Designing a minibinder against 8-oxo-dGTP diphosphatase from Cardiobacteriaceae

Target sequence: MSQPLSVAAGILMNAQQEVLIAERPQGKAYAGYWEFPGGKIETGESAVDALVREFQEELGIDTAEEHWQVFYCGSRAQEVNLTFLLAQTNLRYSPKGLENQRWKWVSIAELSRYQFPEPNTQMLKKLQEKFLIEKDAL

Starting binder sequence: QRAYVRMGGDGNGEFFVEVIIEAPDLREKRRQARRYRRLGFRVEIQPDFVNAEIPARNNRHAELMKEVLERYVRRQQ

All structures and binding effects here come from computation rather than measurement, and they may be mistaken.

1. The first design combined Tyr4His, Phe16Met and Glu63Ser, and was predicted to be damaging. In the starting binder, Tyr4 on the first strand lay against target Glu110, Phe16 on the second strand rested on target Arg102 and Lys104, and Glu63 on the second helix formed a salt bridge with target Arg92. The variant could not be placed reliably, so no single swap could be blamed. The starting sequence remained the working design.

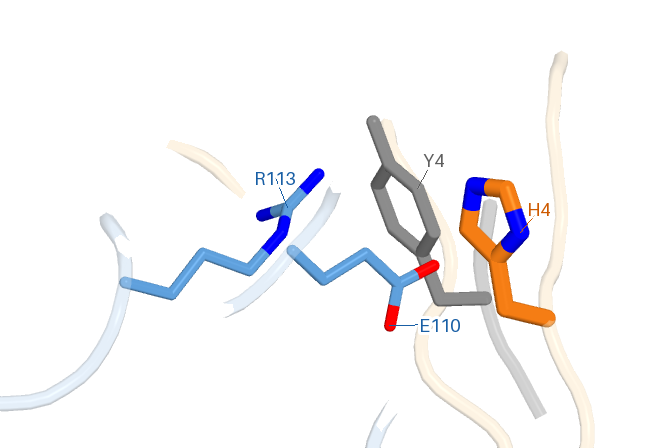
Tyr4His near target Glu110 and Arg113, with the old side chain in gray, the new one in orange and target residues in blue. Throughout, dashed lines are the polar contacts of just the one model drawn; the discussion ignores those that don't recur across predictions.

2. Glu63Asp alone was predicted to be harmless. The shorter acid still paired with target Arg92, suggesting that either length could deliver the charge. With nothing gained, Glu63 stayed.

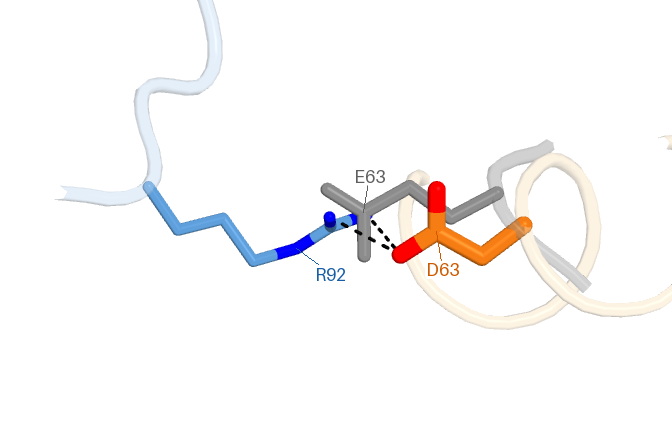
Glu63Asp beside target Arg92.

3. Tyr4His by itself left the modelled interaction about as strong as before. Histidine kept the contact with target Glu110 and added a hydrogen bond to it, while binder Arg6 came against target Val106. The swap was not kept, but its neutrality suggested that the first design had suffered from its other swaps or their combination.

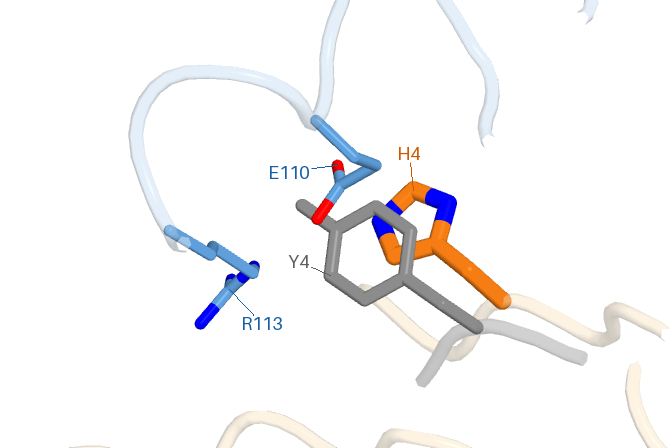
Tyr4His with target Glu110 and Arg113.

4. Glu53Thr with Lys66Arg was disfavored by the calculation and dropped. Glu53, on the binder's fourth strand, had paired with target Arg102, while Lys66, on the second helix, had reached target Gln16 and Glu18. No dependable complex emerged. Threonine could not have replaced the acid's charge, though the bulkier arginine may also have contributed.

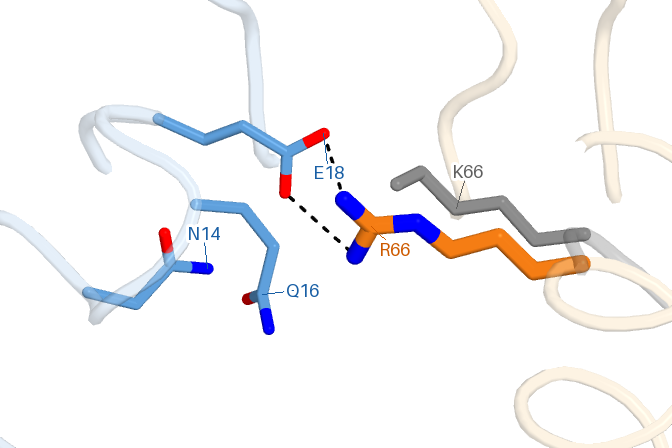
Lys66Arg near target Asn14, Gln16 and Glu18.

5. Tyr4Ala with Glu22Asp was predicted to stabilize the complex, and this became the working design. Alanine still touched target Glu110, and Asp22 on the second strand preserved the salt bridge to target Arg113. Binder Arg6 met target Val106 and moved away from the like charge of target Lys104, although binder Arg42 approached target Arg102 and binder Lys66 lost its hydrogen bond to target Gln16. The smaller side chains may have let this end settle better, but neither swap was tested alone.

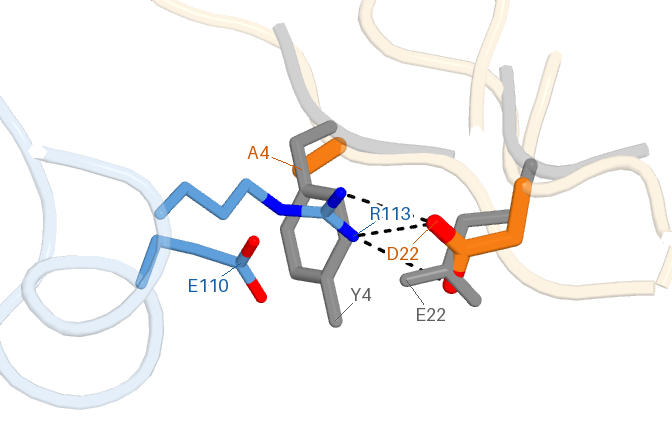
Tyr4Ala and Glu22Asp with target Glu110 and Arg113.

6. Arg2Trp and Glu18Gln together were predicted to be severely harmful and were discarded. Binder Arg2, in a loop, had made no lasting contact, whereas binder Glu18, on the second strand, had formed a salt bridge with target Lys104. Neutralizing that acid seemed the likelier cause, though the binder's position became too uncertain to tell.

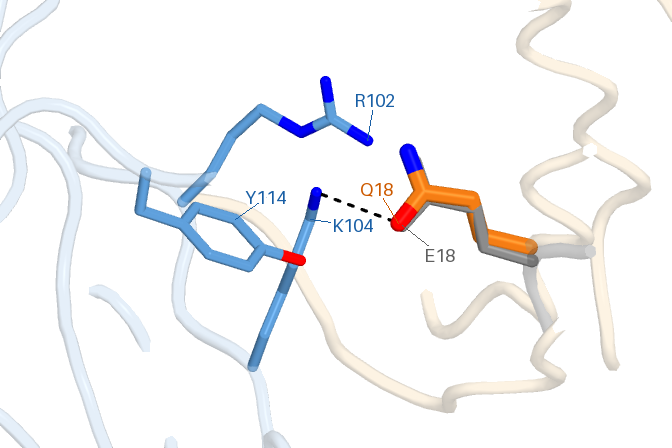
Glu18Gln near target Arg102, Lys104 and Tyr114.

7. With Asp10Gln, Glu53Arg and Glu63Gln, the modelled interaction got much weaker. Binder residue 10 traded a backbone hydrogen bond with target Gly97 for one to the backbone of target Asn100, and lay against target Gln101 and Arg102. Arg53 put a positive charge beside target Arg102 and Lys104, and Gln63 only grazed target Arg92. Binder Arg6 also lost target Tyr114, and binder Phe16 lost target Arg102. The broken salt bridges and added repulsion probably outweighed the new contacts, and the working design stood.

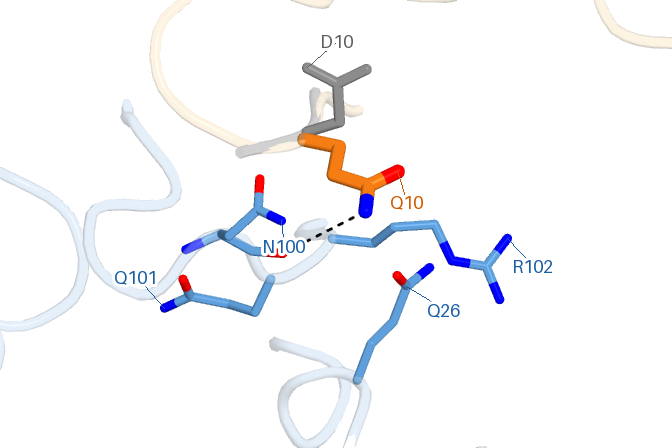
Dsp10Gln, that is Asp10 to glutamine, near target Asn100, Gln101 and Arg102.

8. Met7Ile, on the first strand, was predicted to destabilize the complex and was set aside. Isoleucine retained the backbone hydrogen bond to target Trp105 and added contact with target Trp103. A branched hydrophobic residue usually suits a strand, so these contacts did not explain the loss.

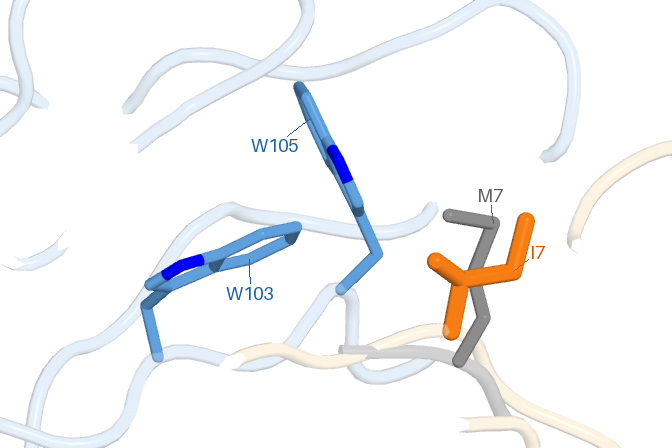
Met7Ile beside target Trp103 and Trp105.

9. The calculation strongly disfavored Ala4Ile with Glu63Lys, and neither was kept. The model gave no trustworthy arrangement. Isoleucine added bulk beside target Glu110, but larger rings had fitted there earlier, so suspicion fell more on the lysine, which replaced the acidic partner of target Arg92 with a like charge.

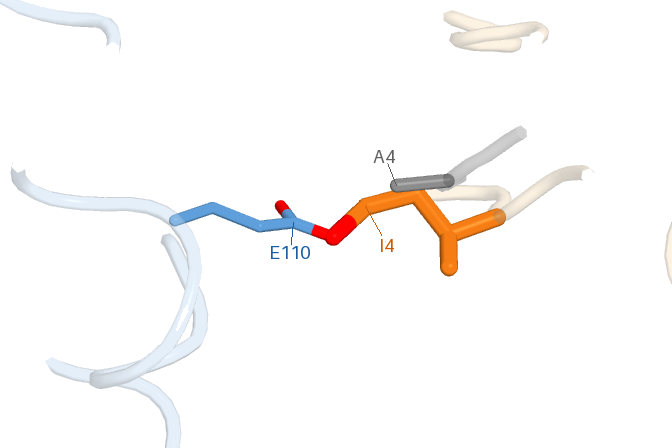
Ala4Ile beside target Glu110.

10. Asn59Leu, on the second helix, was predicted to be tolerated, without benefit. Asparagine had hydrogen-bonded to the backbone of target Tyr93 and touched target Ser94, whereas leucine lay against target Arg92 and Ser94. Binder Met7 also gained contact with target Trp103, and binder Arg60 moved away from target Arg92. These gains apparently just offset the lost hydrogen bond, and Asn59 stayed.

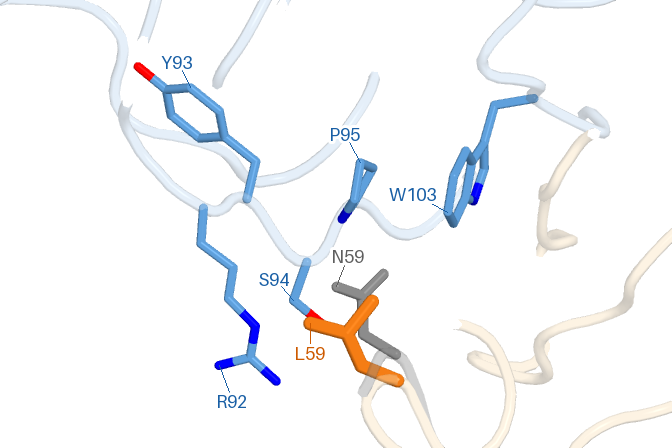
Asn59Leu near target Arg92, Tyr93 and Ser94.

11. Gly11Leu with Glu63Asn was predicted to be highly damaging and was rejected. Gly11, in a binder loop, had made a backbone hydrogen bond with target Gln101, and Glu63 had paired with target Arg92. The variant had no convincing placement. Leucine may have strained a turn that needed glycine's flexibility, and asparagine lacked the charge, but the two effects could not be separated.

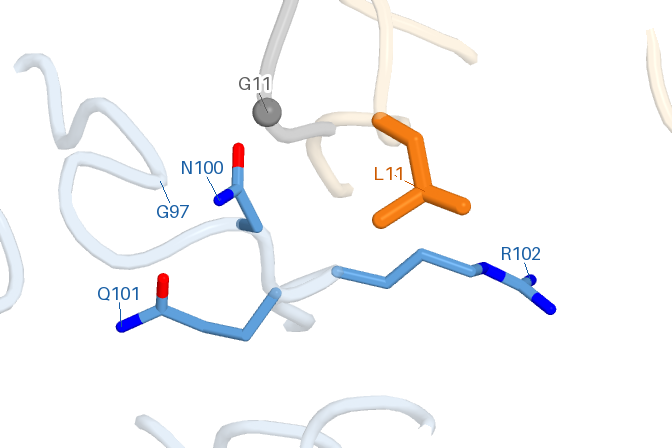
Gly11Leu near target Gly97, Asn100, Gln101 and Arg102.

12. Glu67Ala made no appreciable difference to predicted binding and was not adopted. Neither side chain at this position on the second helix engaged the target consistently, which fitted the result.

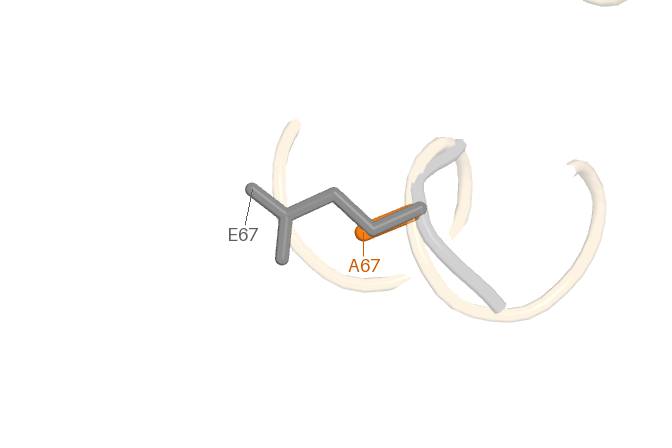
Glu67Ala, with no target residue close enough to be drawn.

13. Met7Ile, Phe41Ala and Asn59Leu together were predicted to be advantageous, giving a new working design. Ile7 again touched target Trp103 and kept its backbone bond to target Trp105, while Leu59 again met target Arg92 and Ser94. Binder loop residue 41 had no regular target contact before or after. Since Ile7 alone had been disfavored and Leu59 alone neutral, the gain presumably came from their cooperation or from an indirect effect of Ala41.

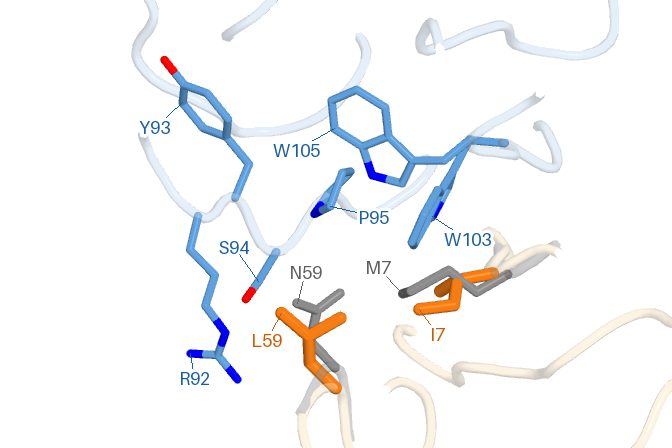
Asn59Leu and Met7Ile near target Arg92, Ser94, Trp103 and Trp105.

14. Asn51Asp, on the fourth strand, was predicted to be helpful and joined the working design. Neither residue held a contact with the target, so the contacts offered no explanation. Longer-range attraction to this arginine- and lysine-rich face was one possibility.

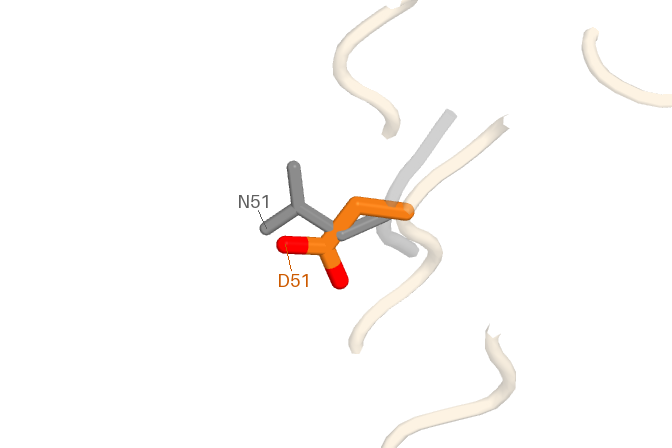
Asn51Asp, with no target residue near enough to appear.

15. The modelled interaction got stronger with Arg6Val and Phe49Lys, and both were carried forward. Binder Arg6 had touched target Val106 and bonded to target Glu110 and Tyr114, but it had also sat near the like charge of target Arg113. Valine gave all this up and rested against target Lys104. On the fourth strand, Phe49 had just brushed target Arg113, and lysine made no persistent contact. Relief of repulsion and valine's preference for strands may have helped, but neither swap was isolated.

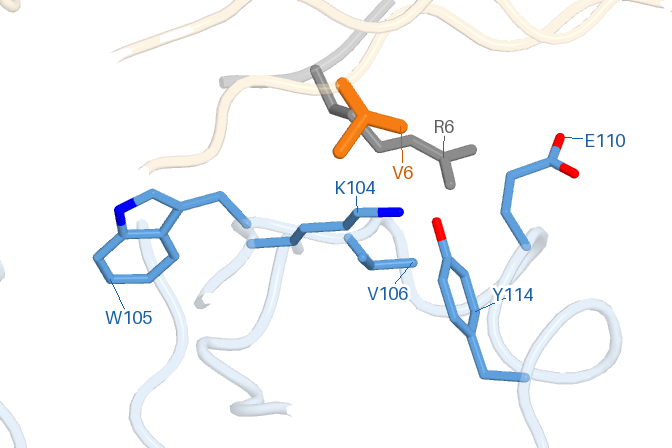
Arg6Val near target Lys104, Val106, Glu110 and Tyr114.

16. Ala4Gly, Glu18Arg and Leu59Phe were predicted to destabilize the complex greatly, and were not kept. The binder could no longer be positioned with confidence. Arginine replaced the acidic partner of target Lys104 with a like charge, a plausible cause. Glycine also removed the side chain touching target Glu110, and phenylalanine may have crowded target Arg92 and Ser94.

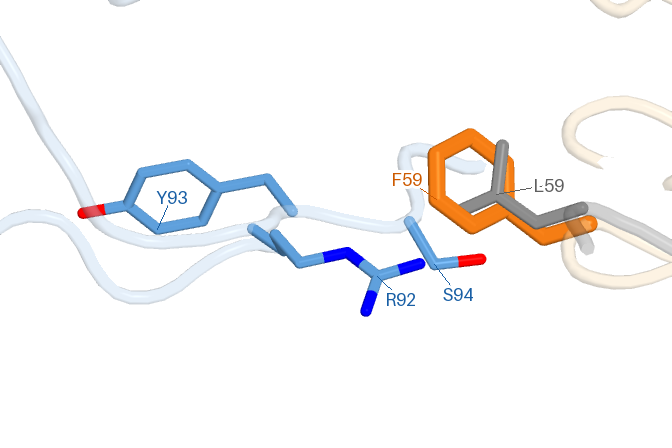
Leu59Phe near target Arg92, Tyr93 and Ser94.

The best binder was design 15, carrying Tyr4Ala, Arg6Val, Met7Ile, Glu22Asp, Phe41Ala, Phe49Lys, Asn51Asp and Asn59Leu. The calculation favored it far above the start and placed its interface with confidence.

Final binder sequence: QRAAVVIGGDGNGEFFVEVIIDAPDLREKRRQARRYRRLGARVEIQPDKVDAEIPARNLRHAELMKEVLERYVRRQQ

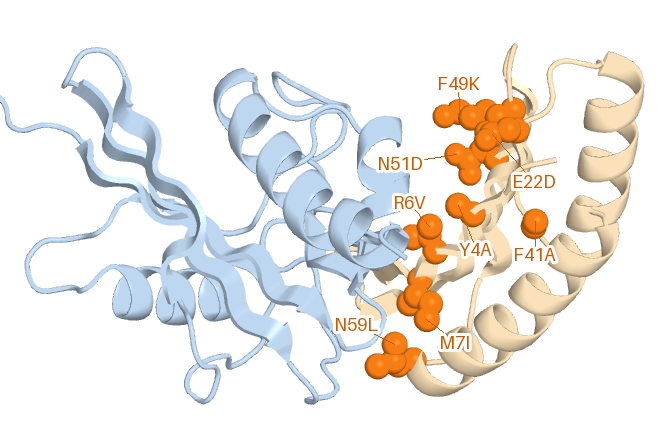
The final complex, with the target in pale blue, the binder in pale orange and side chains that differ from the start as orange spheres.

The predictions favored a binder that paired its backbone with the target's exposed strand and adjoining loop: binder Ile7 with target Trp105, Gly9 with Trp103, Asp10 with Gly97, and Gly11 with Gln101. Around this pairing they favored hydrophobic side chains, with binder Ile7 and Phe15 against target Trp103, binder Val6 and Phe16 against target Lys104, binder Ile20 against target Arg113, and binder Leu59 against target Arg92 and Ser94. Alanine sufficed at binder position 4, and Ile7 was favorable only alongside other swaps.

The clearest predicted preference was for acids facing the target's positive charges: binder Glu18 with target Lys104, Asp22 with Arg113, Glu53 with Arg102, and Glu63 or Asp63 with Arg92. Binder Lys66 supplied the opposite pairing with target Glu18, and binder Asp51 was favored without a direct contact. Every design that neutralized or reversed the charge at binder position 18, 53 or 63 fared worse, although each carried other swaps too. The predictions therefore argued for avoiding neutral or positive residues at those positions and, more tentatively, bulk at binder position 11.